Client: The target is the putative Se/S carrier protein-like domain-containing protein from Clostridia.

Target sequence: MRADTYYMLSFESTHEAIAAQRRFKDRVPVCVMPTLRAVQAGCGISLRVEAQDAKKLKAAIPNGLEAGWRLFWVQGGAPVKIEAEDL

Starting minibinder: SAKKQIEKIFKEKEKEVKKIIKEGRKKEGDGEEDIIKLHEILLNMMDELLDIADAAKSKKEKKEAKELADENADEIKKEIDEFIKEKEAAQ

Modelled complex:
């Protein structure tokens, strides 16, 4: 774990995670992480975005989150759901 | 060909995934570090495979290559999910 505060973007499926990673390639630095258990039981894949990259993330989702995406602000491992407008 | 390149990469990545899972079964704990690494391999492999498929010269070859890439990703995801379930059961 690199920093204890960051954004986590979670998806309903692996295909959504792959599509998001490709969409963000060369635009938003992201790291793959397992979805935090507080958010989802089971085998979820999420993308981690560092706090300093919030503006890049906002620019990459100009129409907001896609259906099925969820965005979280994570502090000390504790996720709080936020909306794209909160970036 | 796109299909042959995809098959070669898949074979290599599946071998790496199986090795991590085999060694991870010997470890105590919830497997978090290995699970993160396995998911990174999956998504990075898929990115490589889709780049290869996108570079294919014909629409037919692109479609076939993308279908193969999707099948390969699903196979590795199943292996990762089995490992995760094993670690959860051991807790």
């Amino acid at each position: 774990m690199r920093a204890d505060t960051y954004y986590m973007l979670s998806f309903e499926s692996t295909h959504e995670a792959i599509a998001a990673q490709r969409r963000f390639k060369d635009r938003v630095p992201v790291c793959v992480m397992p979805t935090l258990r507080a958010v989802q039981a089971g085998c979820g894949i999420s993308l981690r975005v560092e706090a300093q990259d919030a503006k890049k993330l906002k620019a990459a989702i100009p129409n907001g989150l896609e259906a099925g995406w969820r965005l979280f602000w994570v502090q000390g491992g504790a996720p709080v759901k936020i909306e794209a407008e909160d970036l | 060909s796109a299909k042959k390149q995809i098959e070669k990469i898949f074979k290599e990545k599946e071998k790496e995934v199986k090795k991590i899972i085999k060694e991870g079964r010997k470890k105590e704990g919830d497997g978090e570090e290995d699970i993160i690494k396995l998911h990174e391999i999956l998504l990075n492999m898929m990115d490589e495979l889709l780049d290869i498929a996108d570079a294919a010269k014909s629409k037919k070859e692109k479609k076939e290559a993308k279908e193969l890439a999707d099948e390969n990703a699903d196979e590795i995801k199943k292996e990762i999910d089995e490992f995760i379930k094993e670690k959860e059961a051991a807790q």

Consultant: Every structure and outcome here is computed; nothing is measured.

Client: In the first round, does Ala2→Leu/Val17→Leu/Asp47→Ser/Leu50→Tyr compromise binding relative to the start?

Consultant: Yes, it is predicted to, so the start remains our template, the best design so far. On the binder's second helix, Asp47 forms salt bridges with target Arg22 and Lys25, and Leu50 rests against Arg22. The other two positions, in the first helix, make no lasting contact. Losing the negative charge may hurt, but the variant cannot be placed reliably.

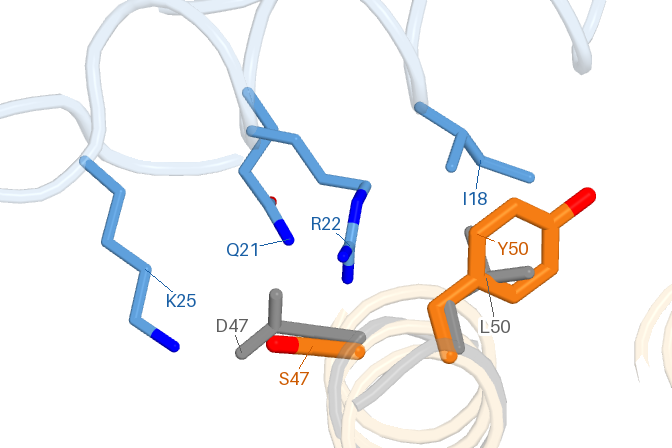
Asp47→Ser/Leu50→Tyr overlaid on the earlier pose near target Ile18, Gln21, Arg22 and Lys25, with old side chains gray, new ones orange and target residues blue. These views use one predicted model apiece and draw its polar contacts as dashes; the description keeps to bonds found in a majority of the models.

Client: Does binding get worse or better with Leu50→Asp/Asp81→Phe?

Consultant: Much worse, the predictions say. Binder Leu50 offers a nonpolar surface to target Arg22, and Asp81, on the third helix, meets target Cys43. One mutation adds charge and the other adds bulk, but with no dependable pose I cannot apportion blame.

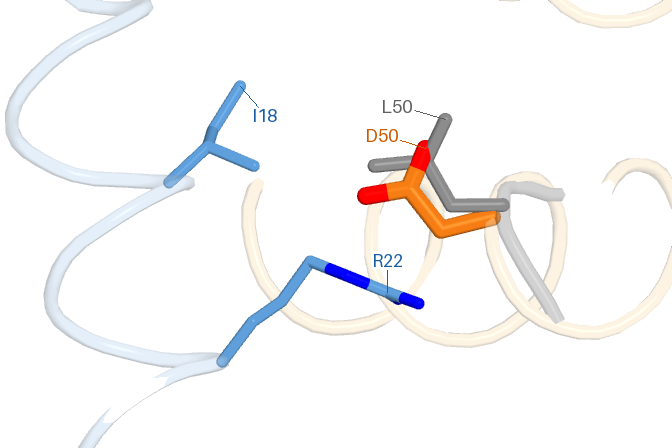
Leu50→Asp overlaid on the earlier pose beside target Ile18 and Arg22.

Client: Does Ile35→Arg/Ile36→Val/Asp51→Glu reduce affinity?

Consultant: Yes, predicted affinity decreases. Binder position 35 still only grazes target Pro34, and Val36 keeps isoleucine's contact with it. Glu51, however, loses aspartate's salt bridges to target Arg22 and Lys25. Binder His39 and Leu42 gain contacts, while Leu43 lets go of target Gln21 and Asp47 of Lys25. The lost charge pairs are a plausible cause.

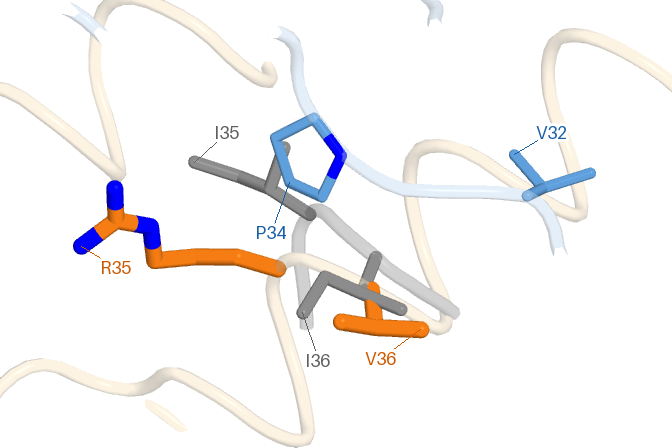
Ile36→Val and Ile35→Arg with target Val32 and Pro34.

Client: Should I expect Leu50→Trp to boost binding?

Consultant: No, expect a decline. This mutation comes alone, so the cost belongs to binder position 50. The modelled pose becomes uncertain, and I can only infer that the large indole ring suits the space beside target Arg22 less well than leucine.

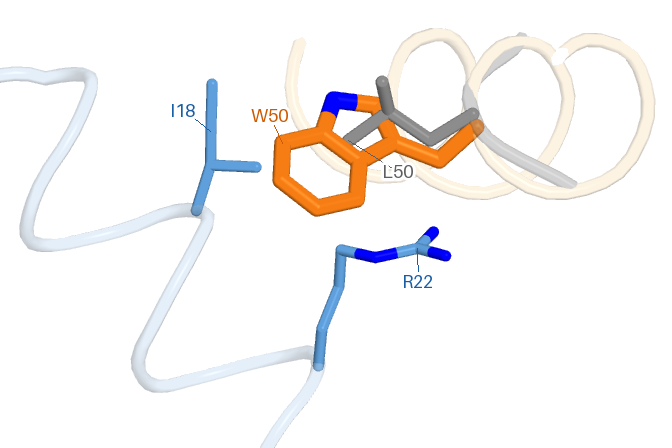
Leu50→Trp overlaid on the earlier pose near target Ile18 and Arg22.

Client: Should Asp47→Ser/Leu50→Phe be considered a gain-of-binding variant?

Consultant: No, it is predicted to lose binding, again without a trustworthy pose. Serine cannot reproduce binder Asp47's salt bridges, and another ring replaces Leu50. Either could disturb the hold on target Arg22.

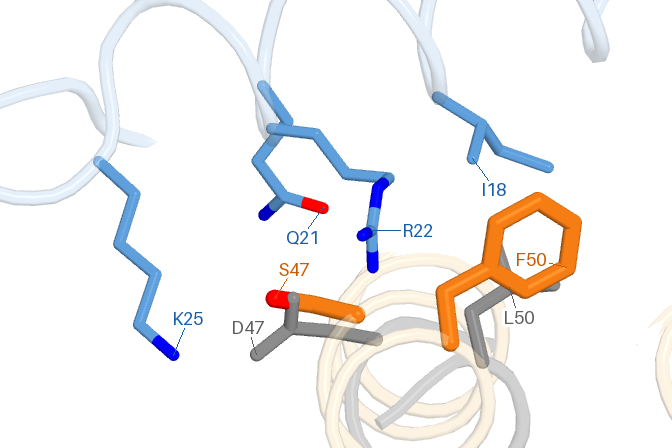
Asp47→Ser/Leu50→Phe with target Ile18, Gln21, Arg22 and Lys25.

Client: Claim: Asp74→Trp is a better binder than the template. Agree or disagree?

Consultant: Disagree; it is predicted to bind far worse. Asp74, on the binder's third helix, only brushes target His15, which does little to explain so large a loss. Tryptophan may crowd this edge or unsettle the helix, but its placement is uncertain.

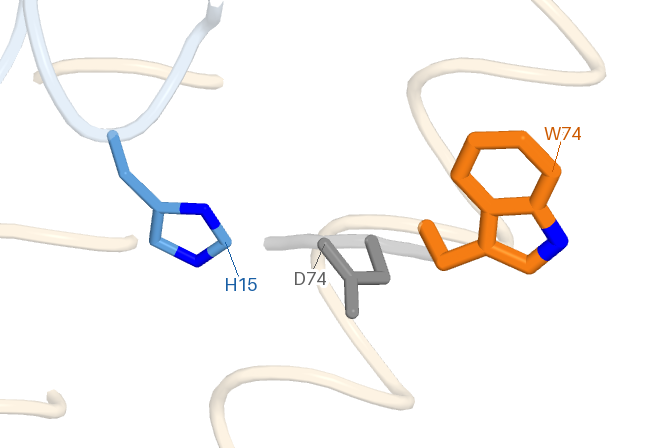
Asp74→Trp beside target His15.

Client: Does Lys3→Leu/Asn44→Gly compromise binding relative to the template?

Consultant: No, it is a predicted improvement and becomes the template. Binder position 3 has no stable contact in either form, and position 44 just skims target Gln21 before and after. The contacts do not explain the gain.

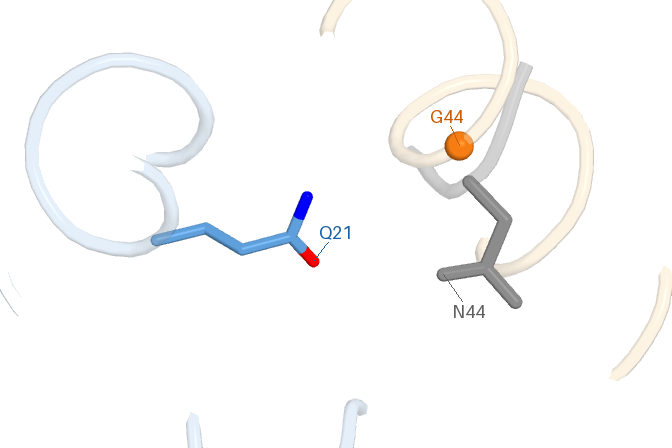
Asn44→Gly beside target Gln21.

Client: Is binding worse or better with His39→Met?

Consultant: Better, most likely, and we carry it forward. Histidine on the binder's second helix touches target Ile45; methionine also reaches Val32, Pro34 and Cys43. A flexible, nonpolar chain apparently suits this hydrophobic patch. Neighbors adjust too: binder Ile35 replaces Ile36 against Pro34 and Leu42 meets Ile45, while Asp47 loses target Lys25 and Leu50 loses Arg22.

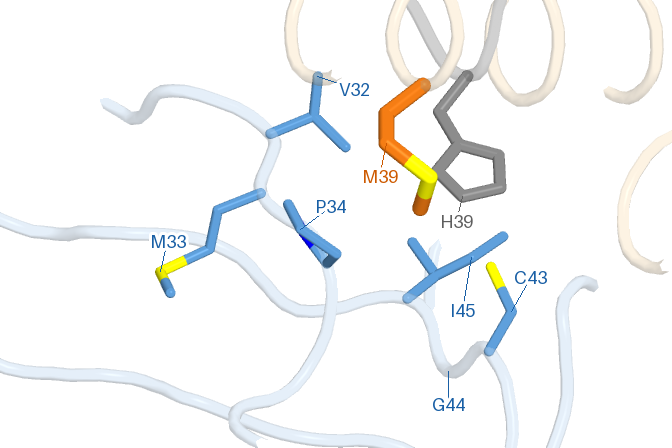
His39→Met among target Val32, Met33, Pro34, Cys43, Gly44 and Ile45.

Client: Does Asp47→Glu/Asp70→Leu reduce affinity?

Consultant: Yes, computed affinity decreases. Binder Glu47 keeps the salt bridge to target Arg22 but loses the backbone hydrogen bond. On the third helix, Asp70 lies against target His15 and hydrogen-bonds to it, whereas leucine makes no lasting contact. Either missing bond could matter.

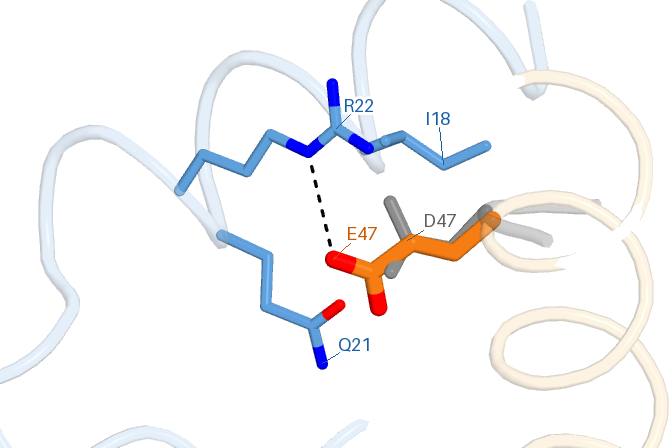
Asp47→Glu with target Ile18, Gln21 and Arg22.

Client: Should I expect Ile35→Gln/Leu43→Phe to boost binding?

Consultant: No, expect a steep decline. Binder Gln35 largely gives up isoleucine's contact with target Pro34. Phe43 keeps leucine's partners, target Ile18, Gln21, Val32 and Ile45, and adds Ala17, yet binder Met39 and Glu40 both lose Val32. Perhaps the ring props its neighbors away, though the glutamine could also be responsible.

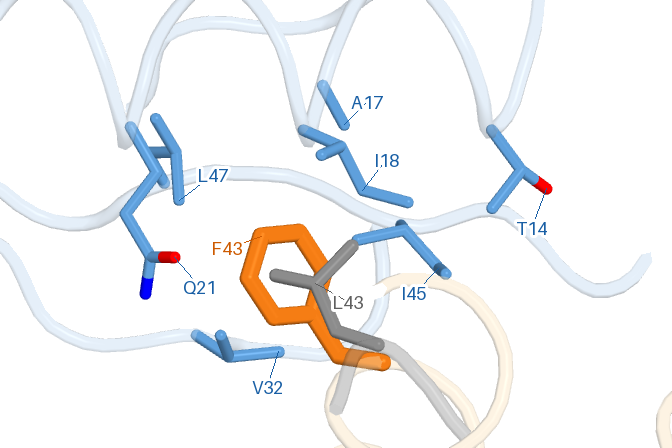
Leu43→Phe among target Thr14, Ala17, Ile18, Gln21, Val32, Ile45 and Leu47.

Client: Is Leu43→Ala/Met46→Arg/Lys85→Tyr/Glu88→Lys a gain-of-binding variant?

Consultant: No, the predicted loss is large, and no reliable pose emerges. Alanine removes most of binder Leu43's nonpolar surface. Arginine brings charge where Met46 covers target Thr14, His15 and Ile18. On the third helix, Lys85 only grazes target Arg37, but Glu88 forms a salt bridge with it that lysine cannot make. Several of these could contribute.

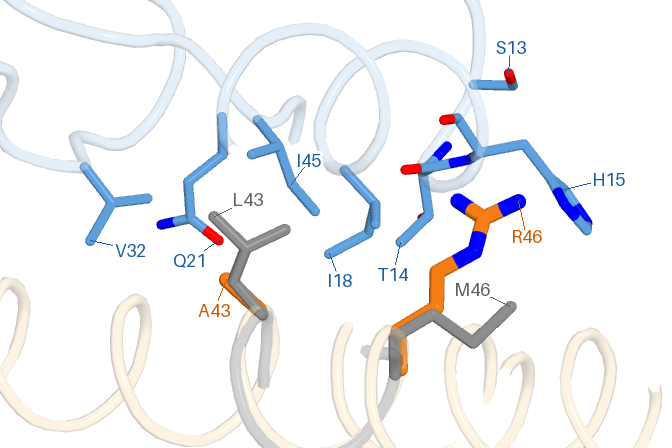
Leu43→Ala/Met46→Arg overlaid on the earlier pose near target Thr14, His15, Ile18, Gln21, Val32 and Ile45.

Client: Claim: Leu49→Phe/Ile84→Thr binds better than the template. Agree or disagree?

Consultant: Agree, it is predicted to, and it becomes the template. Binder position 49 stays clear of the target. Ile84 only skims target Pro34 and Arg37, whereas the smaller threonine settles against Cys43. Binder Ile36 regains Pro34, Leu50 regains Arg22, and Leu42 shifts from Ile45 to Thr14, while Met39 loses Cys43 and Met46 loses Thr14. The helices may sit better, but neither mutation can be credited alone.

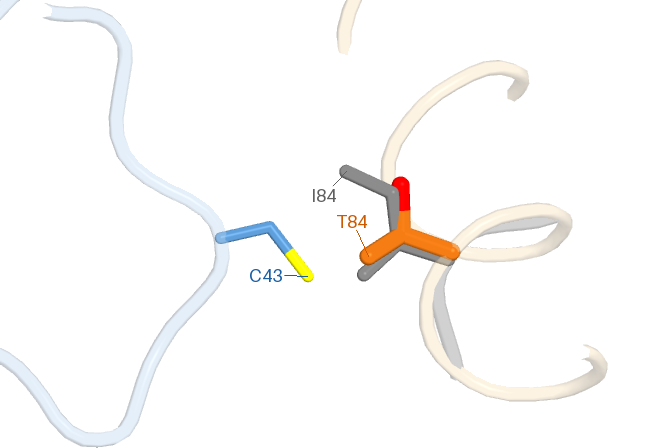
Ile84→Thr beside target Cys43, with the old binder overlaid on the new pose.

Client: Does Glu32→Lys/Asp51→Ala compromise binding?

Consultant: Yes, according to the prediction. Binder position 32 loses a faint contact with target Pro34, Ala51 cannot keep the salt bridge to target Arg22, and Asp47 slips off target Ile18. Glutamate at 51 also lost that bridge, suggesting that both charge and length matter, although neither replacement comes alone.

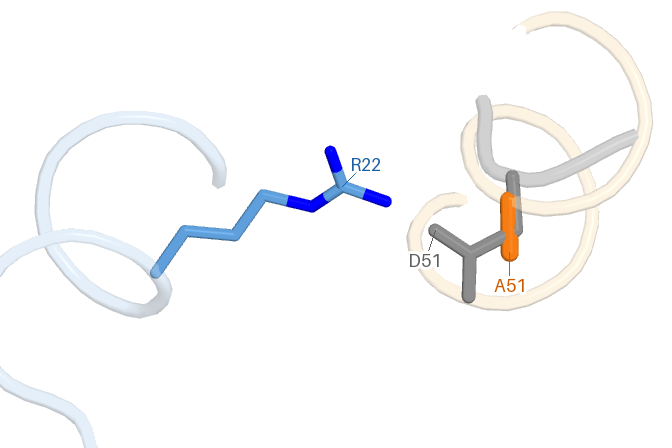
Asp51→Ala beside target Arg22.

Client: Does binding get worse or better with Gln5→Glu/Glu48→Ile/Asn72→Tyr/Ile76→Leu?

Consultant: Better, most likely, and all four join the template. They span the binder's three helices, and none holds the target before or after. Binder Leu50 gains target Ile18 as Asp47 loses it, and Lys85 reaches target Cys43. Any benefit is presumably indirect, through the arrangement of the helices.

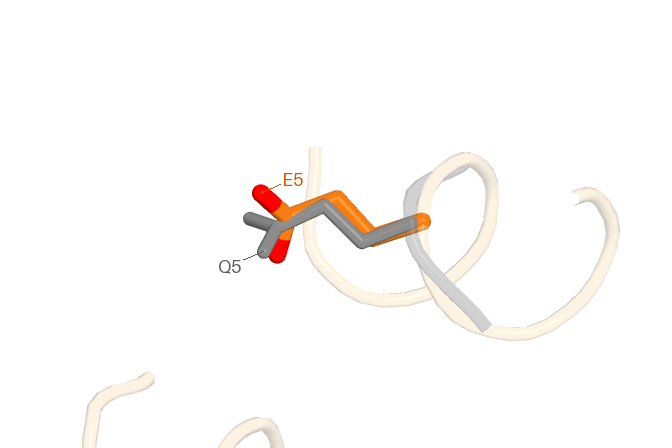
Gln5→Glu, with no target residue near enough to draw.

Client: Does Met39→Phe/Met46→Phe/Leu50→Tyr/Asp81→Asn reduce affinity?

Consultant: Yes, predicted affinity falls sharply. Binder Phe39 keeps target Ile45 and gains Cys43 but abandons Val32 and Pro34. Phe46 adds target Thr14 and His15 to Ile18. Tyr50 trades target Ile18 and Arg22 for a hydrogen bond and contact with His15. Asn81 still meets target Cys43, while binder Lys77 loses Ile45 and Lys85 loses Cys43. Despite some new contacts, the rigid rings probably fit less well than the chains they replace.

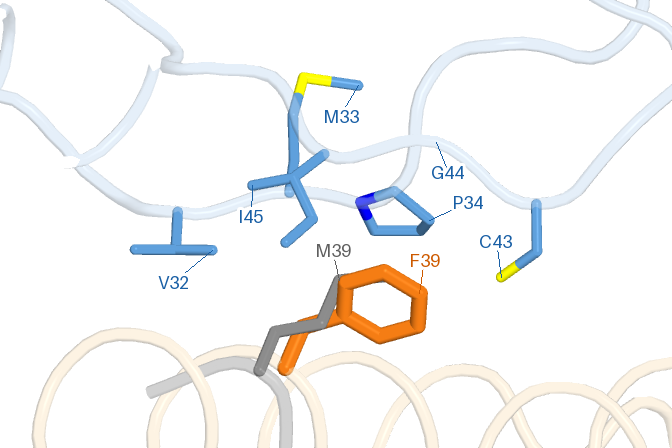
Met39→Phe among target Val32, Met33, Pro34, Cys43, Gly44 and Ile45.

Client: Should I expect Phe10→Lys/Asp54→Glu/Ala69→Gly to boost binding?

Consultant: Yes, a boost is likely, and all three are kept. Binder positions 10 and 69 stay off the target. Asp54, bridged to target Arg22 at the start, only grazes it in the template. The longer glutamate restores the salt bridge, and binder Met46 regains target Thr14. Extra reach is a plausible explanation, though it is not isolated.

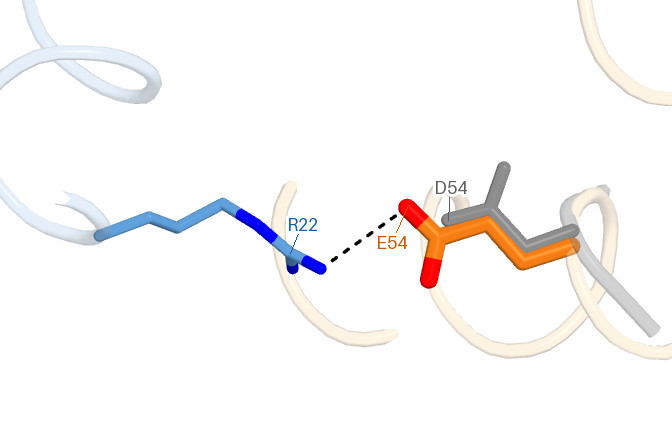
Asp54→Glu beside target Arg22.

Client: Which design is best overall?

Consultant: This last one, predicted to bind far better than the start, with a confidently modelled interface: SALKEIEKIKKEKEKEVKKIIKEGRKKEGDGEEDIIKLMEILLGMMDIFLDIAEAAKSKKEKKEAKELGDEYADELKKEIDEFTKEKEAAQ

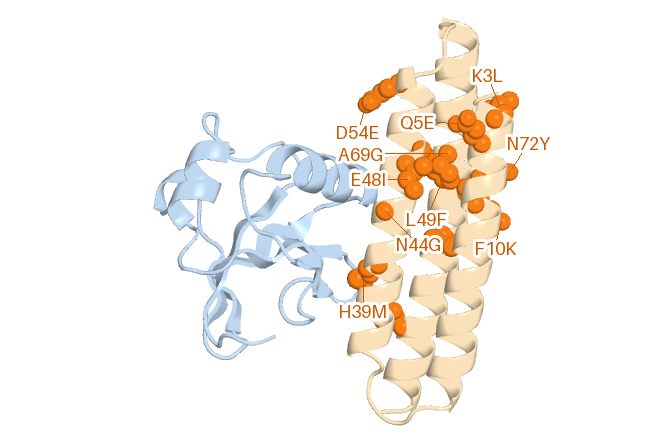
The final complex, target pale blue and binder pale orange, with side chains that differ from the start as orange spheres.

Client: What does this target want from a binder?

Consultant: The predictions favor nonpolar, non-aromatic side chains along the binder's second helix. Met39, the one gain traced to a single mutation, covers target Val32, Pro34 and Ile45, with Ile36 alongside on Pro34. Binder Leu43, Met46 and Leu50 surround target Ile18, and Leu42 meets Thr14.

They also favor acids of suitable length facing the target's basic residues: binder Asp47, Asp51 and Glu54 around Arg22, and Glu88 at Arg37. On the third helix, Asp70 hydrogen-bonds to target His15, while Lys77, Asp81, the small Thr84 and Lys85 gather around target Cys43.

They disfavor tryptophan at binder positions 50 and 74. Variants with other aromatic replacements at 39, 43, 46 or 50, or without the acids at 47, 51, 70 or 88, also fare worse, although those mutations always come with others.